Interviewer: The starting design is an antibody Fv against an XRE family transcriptional regulator from Bacillota.

Target sequence: MLNLKAIRLQKGYSVPKFSELTGIHRRTIEDIEKRGDCKISTAYKFAQILGVTLEELYDEKTPED

Starting design: VH: QVQLVQSGAEVKKPGASVKVSCKASGYTFTNFFINWMRQAPGQGLEWMGWIFPASGMTTYADKFQGRVTFTLDTSISTAYMELSRLRSDDTAVYYCARMNLDYFEILGALDIWGQGTLVTVSS VL: DVVMTQSPLSLPVTLGQPASISCRSSQSLAAIKGIRFLHWYLQKPGQSPQLLIYLASNRASGVPDRFSGSGSGTDFTLKISRVEAEDVGVYYCMQALKPPKTFGQGTKLEIK

A model of the two together, with the target as the first chain:
């Protein structure tokens, strides 16, 4: 399950800011966070921007910096 | 058709700055991260960081933090790398390359590279 | 940082013979769903690097089928089944798992 919300908040990004950083609409980010899943290419983009691995983004544990 | 074309070679003195340009064509500039690498003469490749053109977000390798700045002019599909306080060991060929994020089969690969820009730092 | 270690660093090969290059990472490059974030590049003499193999085992467009990649976790291999003169250059592995992106030291393939 994708743990995007927890990792995003841990990195200090609001949804509007994360939307700006990723180029992905706010509503799409909210939908991804609610369902806990997205395309692997989208998840990889998130991981790169957040500075975590793809595995960390799918785990419940705190990502390492 | 898809290509990255870099600015020409530069000769600089220690303490100066250099700004290398990387002009993209043949694809949607804002969809792909631009990565910067360098290669000292006879040495391997070293990653300097990336910029995401859609947002201007940057990541710099720790070694270059505080000396390198990536910028954009999206109106002409161009990325820039500026390296300040140059030293003789900054002599290298500097490359830009695009990172594929949106094609599921080549995630994270640097699929298109610029031709390289030689920067020579000498007294 | 993920450290990438290549061997050998120099690889003289007779034309038509096989070649093998090893790349080892300090952390696993395997990700969810078996995706392996390891890419190979070839830098021919006087040229910029070009993508050769992506995600450990997939040939980039225009790359001959004599090139193959394999491996998982921390241990990856690039093989050339029959070396041709145009294969001369320096081969680099790169991890794309997380920043900073890191390259192996390079393997210089030469015809002996």
């Amino acid at each position: 399950m994708l743990n995007l919300k927890a990792i995003r908040l841990q990195k200090g990004y609001s949804v509007p800011k994360f939307s700006e950083l990723t180029g992905i609409h706010r509503r799409t980010i909210e939908d991804i966070e609610k369902r806990g899943d997205c395309k692997i290419s989208t998840a990889y983009k998130f991981a790169q921007i957040l500075g975590v691995t793809l595995e960390e983004l799918y785990d419940e544990k705190t990502p390492e910096d | 058709q898809v290509q990255l074309v870099q600015s020409g070679a530069e000769v600089k003195k220690p303490g100066a700055s250099v700004k290398v340009s990387c002009k993209a064509s043949g694809y949607t500039f804002t969809n792909f991260f631009i990565n910067w690498m360098r290669q000292a003469p006879g040495q391997g490749l070293e990653w300097m960081g990336w910029i995401f053109p859609a947002s201007g977000m940057t990541t710099y390798a720790d070694k270059f933090q505080g000396r390198v700045t990536f910028t954009l002019d999206t109106s002409i599909s161009t990325a820039y790398m500026e390296l300040s306080r140059l030293r003789s060991d900054d002599t290298a060929v500097y490359y830009c390359a695009r990172m594929n994020l949106d094609y599921f089969e080549i995630l994270g690969a640097l699929d298109i590279w610029g031709q390289g820009t030689l920067v020579t730092v000498s007294s | 940082d993920v450290v990438m270690t290549q061997s050998p660093l120099s690889l003289p090969v007779t034309l038509g013979q096989p070649a093998s290059i090893s790349c080892r990472s300090s952390q696993s490059l395997a990700a969810i769903k078996g995706i392996r974030f390891l890419h190979w590049y070839l830098q021919k003499p006087g040229q910029s690097p070009q993508l050769l193999i992506y995600l450990a085992s997939n040939r980039a467009s225009g790359v001959p089928d004599r090139f193959s990649g394999s491996g998982s976790g921390t241990d990856f291999t690039l093989k050339i089944s029959r070396v041709e003169a145009e294969d001369v250059g320096v081969y680099y592995c790169m991890q794309a798992l997380k920043p900073p992106k890191t390259f192996g030291q390079g393997t210089k393939l030469e015809i002996k």

How does it sit?

Designer: The structures and outcomes here are computed, so they are plausible but unverified by measurement. Numbering runs sequentially along each chain. The Fv covers a mostly helical surface. Heavy-chain CDR-H1 and CDR-H2 lie over target Leu21, Thr22 and Ile49, while CDR-H3 meets target Ser41, Tyr44 and Lys45. Light-chain CDR-L1 reaches target Ile40, Leu54 and Tyr58, and CDR-L3 hydrogen-bonds to target Tyr44 and Gln48. Each step is compared with the incumbent, the best design so far.

Interviewer: What does heavy-chain Gly108Leu do in CDR-H3?

Designer: It ranks about level, so the incumbent stays. Glycine only grazes target Tyr44, whereas leucine rests against both it and target Ser41. However, neighbouring heavy-chain Leu107 loses its contact with that tyrosine, among other shifts, so gains and losses may cancel.

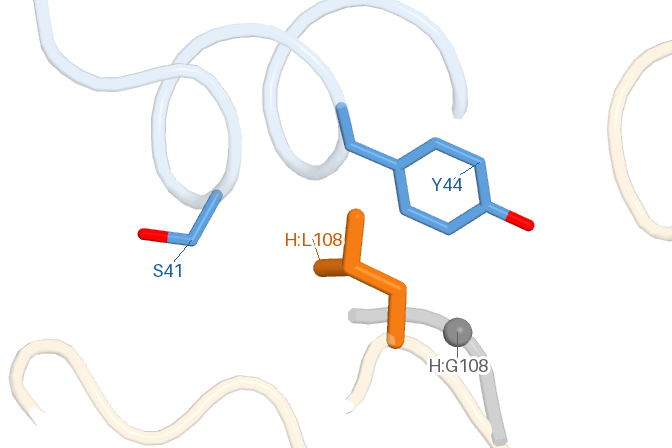
Heavy-chain Gly108Leu near target Ser41 and Tyr44, with the old binder laid onto the new pose, the old residue gray, the new orange and the target's blue. These views use one predicted model apiece and draw its polar contacts as dashes; some don't hold up in repeat predictions, and the text doesn't count them.

Interviewer: And heavy-chain Ser55Phe, in CDR-H2?

Designer: That swap is predicted to impair binding severely and is dropped. Serine touches target Leu21 and hydrogen-bonds to its backbone. The variant has no reliable pose, but phenylalanine cannot make that bond and may be too bulky here.

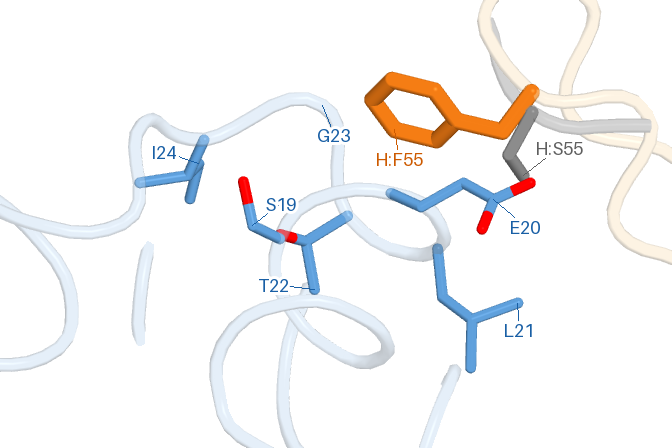
Heavy-chain Ser55Phe laid onto the earlier pose, beside target Ser19 through Ile24.

Interviewer: What about heavy-chain Phe52Asp, in the same loop?

Designer: It ranks far lower, so phenylalanine stays. The ring lies against target Leu21, Thr22 and Ile49, and with aspartate the Fv cannot be placed with confidence. Burying a charge against this largely nonpolar patch is probably costly.

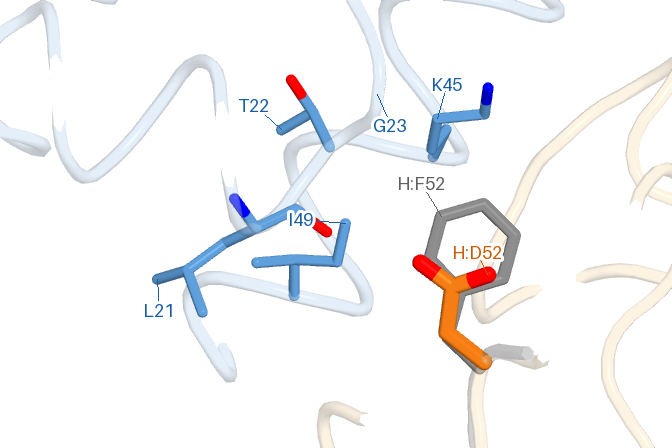
Heavy-chain Phe52Asp laid onto the earlier pose, near target Leu21, Thr22 and Ile49.

Interviewer: How does light-chain Ile35Thr fare in CDR-L1?

Designer: Predicted binding hardly changes, and the swap is not kept. Isoleucine leans on target Ile40, while the smaller, more polar threonine finds no lasting partner. That hydrophobic contact seems to contribute little.

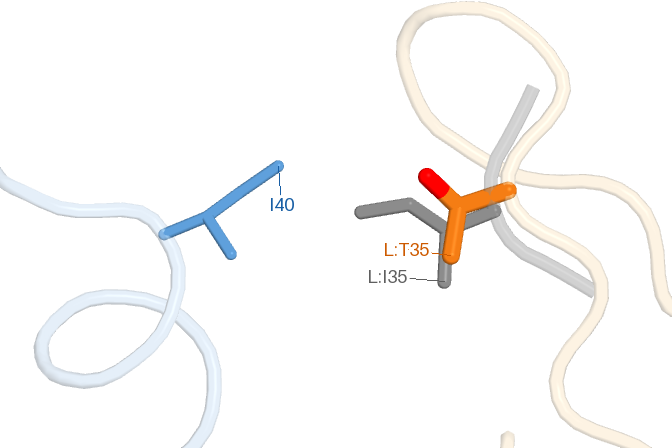
Light-chain Ile35Thr beside target Ile40.

Interviewer: And light-chain Lys101Tyr, in CDR-L3?

Designer: This variant is predicted to bind much more tightly and becomes the incumbent. Lysine hydrogen-bonds to target Tyr44 and Gln48, and tyrosine keeps only the Gln48 bond, so the contacts alone don't explain the gain. Perhaps a rigid, neutral ring supplies that bond without the cost of burying a flexible, charged side chain.

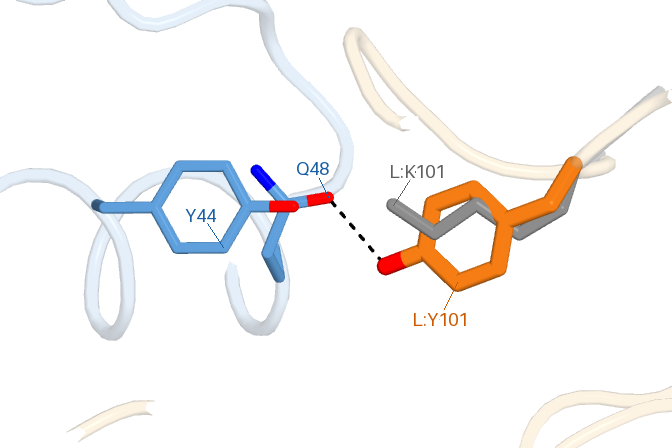
Light-chain Lys101Tyr with target Tyr44 and Gln48.

Interviewer: What happens with heavy-chain Leu101Val, in CDR-H3?

Designer: The ranking is essentially unchanged, and leucine remains. Both side chains sit against target Tyr44 and Lys45, suggesting that either branched hydrophobic residue covers this spot adequately.

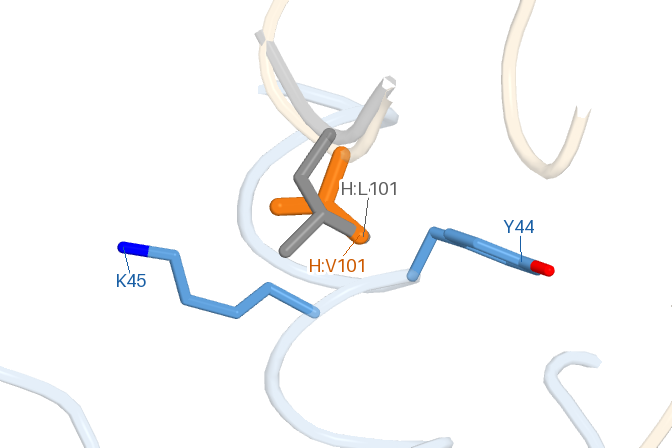
Heavy-chain Leu101Val with target Tyr44 and Lys45.

Interviewer: What about light-chain Ala30His, in CDR-L1?

Designer: It ranks alongside the incumbent, which stays. Alanine and histidine each merely brush target Glu55, so the position is probably too peripheral for this swap to matter.

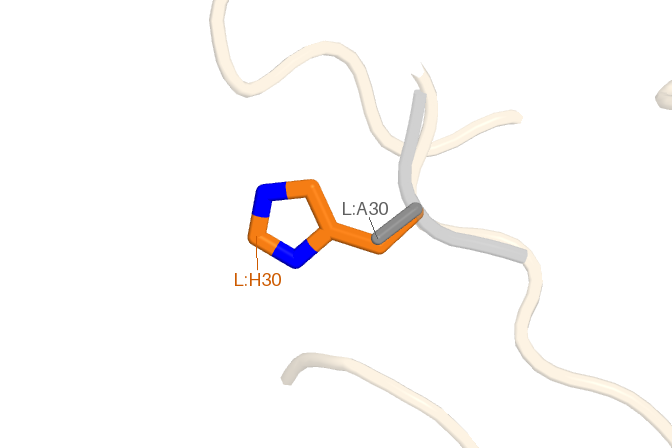
Light-chain Ala30His, with no target residue near enough to draw.

Interviewer: Where does heavy-chain Phe52Asn rank?

Designer: Lower, so it is set aside. In the incumbent, the ring covers target Thr22, Lys45 and Ile49. Asparagine trades these for a hydrogen bond to the backbone of target Leu21, and heavy-chain Phe33 loses touch with target Gln48. Taken with the aspartate result, this suggests that broad nonpolar coverage is worth more here than a small polar group.

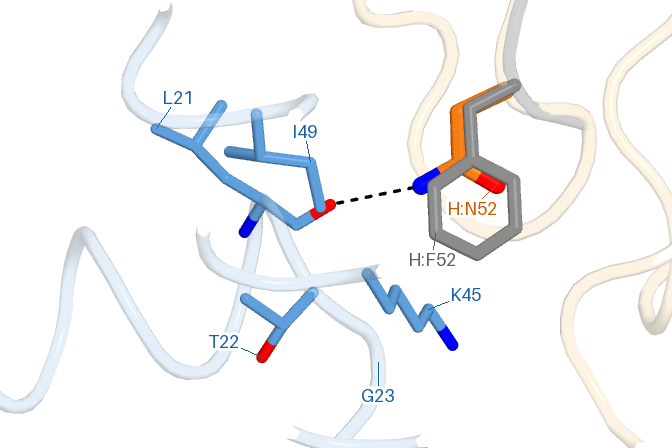
Heavy-chain Phe52Asn among target Leu21, Thr22, Lys45 and Ile49.

Interviewer: What does light-chain Tyr101Phe do?

Designer: It is predicted to impair binding, so tyrosine is retained. Removing the hydroxyl removes the bond to target Gln48, leaving a ring that only skims that residue and target Tyr44. Several CDR-H2 contacts shift too. The hydroxyl appears to supply part of tyrosine's advantage.

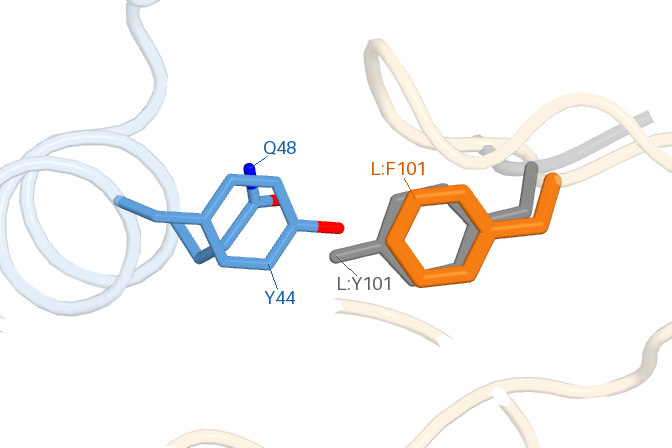
Light-chain Tyr101Phe beside target Tyr44 and Gln48.

Interviewer: And light-chain Ile32Gly, in CDR-L1?

Designer: The variant is predicted to bind more weakly and is discarded. Isoleucine rests on target Tyr58, whereas glycine makes only glancing contact with target Ile40, Leu54 and Glu55. Lost hydrophobic contact, a floppier loop or both could be responsible.

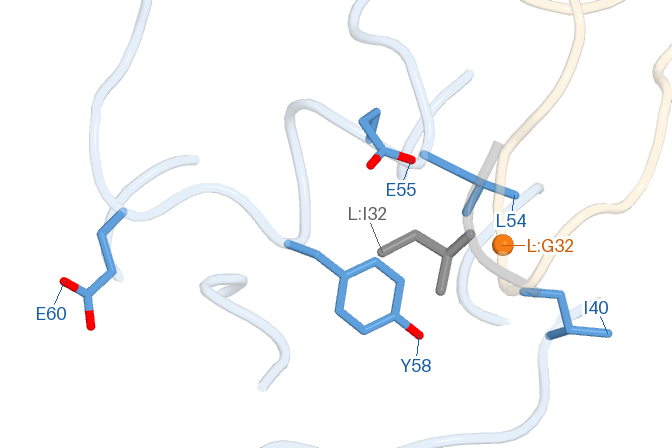
Light-chain Ile32Gly near target Ile40, Leu54, Glu55 and Tyr58.

Interviewer: How about light-chain Tyr101Leu?

Designer: It ranks far below the incumbent, which is kept. Leucine holds no stable contact with the target and cannot hydrogen-bond through its side chain to target Gln48. Light-chain Leu97 also parts from target Thr53, and heavy-chain contacts rearrange. Since phenylalanine costs less, the ring's size or shape probably matters along with the hydroxyl.

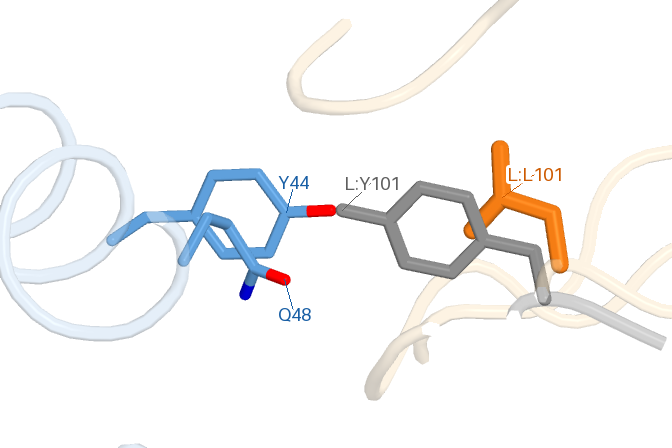
Light-chain Tyr101Leu near target Tyr44 and Gln48.

Interviewer: What comes of light-chain Leu97Val, in CDR-L3?

Designer: This swap is predicted to improve binding and joins light-chain Tyr101 in the incumbent. Leucine and valine both touch target Thr53 and bond through their backbone to target Gln48. The new contact is next door, between light-chain Lys98 and target Val52, so the shorter side chain may let the loop settle closer.

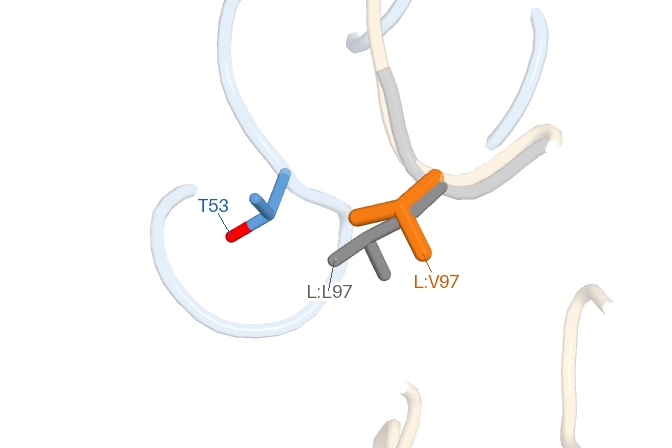
Light-chain Leu97Val beside target Thr53.

Interviewer: And heavy-chain Asp102Leu, in CDR-H3?

Designer: It is predicted to bind far more weakly, so aspartate stays. Aspartate scarcely reaches target Ser41, yet the leucine variant has no dependable pose. Direct contacts don't account for this. The aspartate might support the loop's shape or complement nearby positive charge.

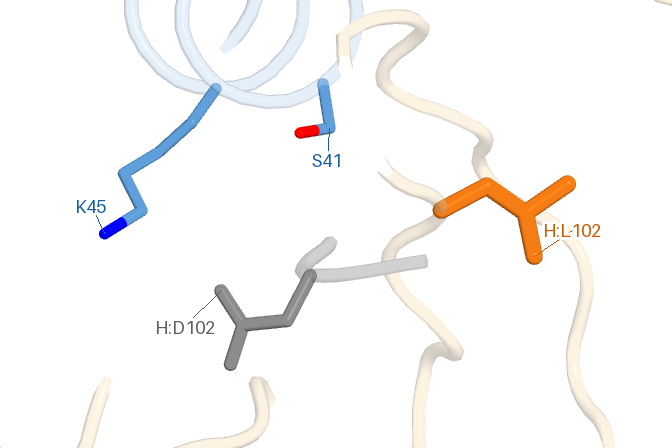
Heavy-chain Asp102Leu laid onto the earlier pose, near target Ser41 and Lys45.

Interviewer: What about a step pairing heavy-chain Leu107Phe in CDR-H3 with light-chain Phe37Met in CDR-L1?

Designer: The pair ranks about the same, and neither swap is carried forward. The new phenylalanine keeps leucine's contacts with target Ser41 and Tyr44 and adds target Ile40, which heavy-chain Phe104 gives up. Methionine retains target Tyr44 but loses Leu54. The swaps could offset each other or each be neutral.

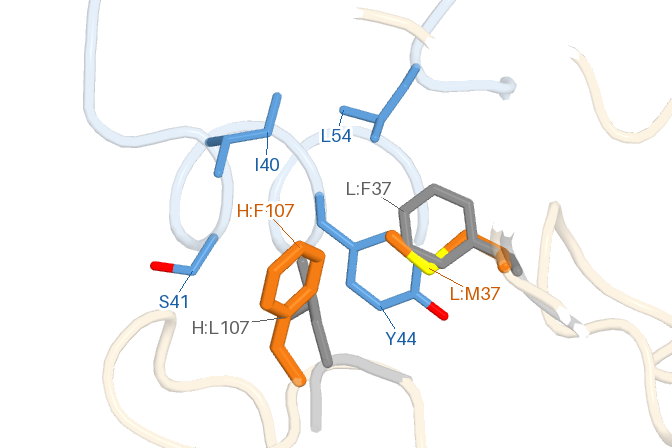
Heavy-chain Leu107Phe and light-chain Phe37Met with target Ile40, Ser41, Tyr44 and Leu54.

Interviewer: And heavy-chain Met99Leu in CDR-H3 with light-chain Ala96Thr in CDR-L3?

Designer: Together they rank higher, and both enter the incumbent. Threonine keeps alanine's backbone bond to target Tyr44 and adds another through its hydroxyl. Leucine, like methionine, hardly meets that tyrosine. Elsewhere, heavy-chain Trp50 gains contact with target Gln48, and heavy-chain Tyr103 with target Ser41. The added bond is a plausible contributor, but neither swap appears alone, so neither can take the credit.

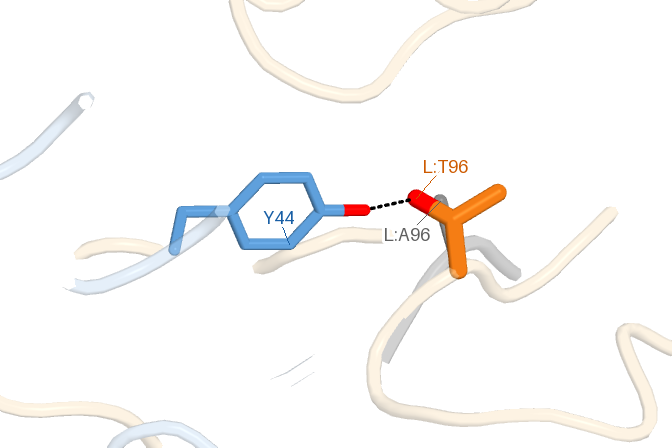
Light-chain Ala96Thr beside target Tyr44.

Interviewer: Which design ranks highest overall?

Designer: The one combining light-chain Ala96Thr, Leu97Val and Lys101Tyr with heavy-chain Met99Leu. It ranks far higher than the start, and its interface is predicted with confidence.

Its sequence: VH: QVQLVQSGAEVKKPGASVKVSCKASGYTFTNFFINWMRQAPGQGLEWMGWIFPASGMTTYADKFQGRVTFTLDTSISTAYMELSRLRSDDTAVYYCARLNLDYFEILGALDIWGQGTLVTVSS VL: DVVMTQSPLSLPVTLGQPASISCRSSQSLAAIKGIRFLHWYLQKPGQSPQLLIYLASNRASGVPDRFSGSGSGTDFTLKISRVEAEDVGVYYCMQTVKPPYTFGQGTKLEIK

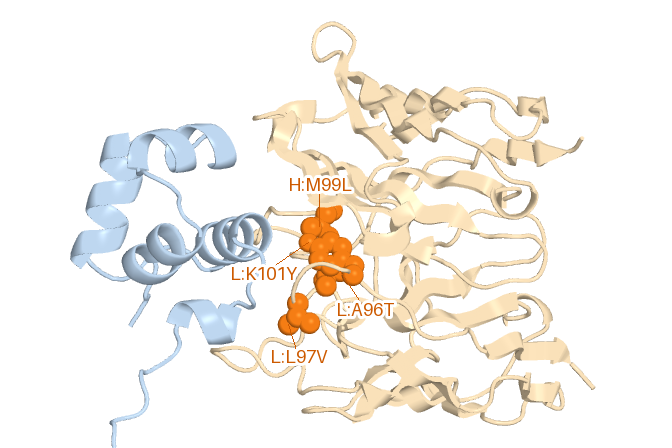
The whole final complex, with the target pale blue, the binder pale orange and side chains that differ from the start as orange spheres.

Interviewer: So what does this target want from a binder?

Designer: The predictions favor neutral hydrogen-bonding partners for target Tyr44 and Gln48, surrounded by hydrophobic contact. On the light chain, that chiefly means tyrosine at 101, with both ring and hydroxyl, supported by compact valine at 97 and isoleucine at 32 against target Tyr58. Light-chain Thr96 and heavy-chain Leu99 are favored as a pair.

On the heavy chain, they favor aromatic Phe52 over target Thr22 and Ile49, small Ser55 bonded to the backbone of target Leu21, and Asp102, although its role is unclear. Heavy-chain 101 and 108 and light-chain 30 and 35 tolerate their swaps without clear benefit.

The predictions argue against small polar residues at heavy-chain 52, a bulky ring at heavy-chain 55, leucine at heavy-chain 102, glycine at light-chain 32, and giving up the tyrosine at light-chain 101.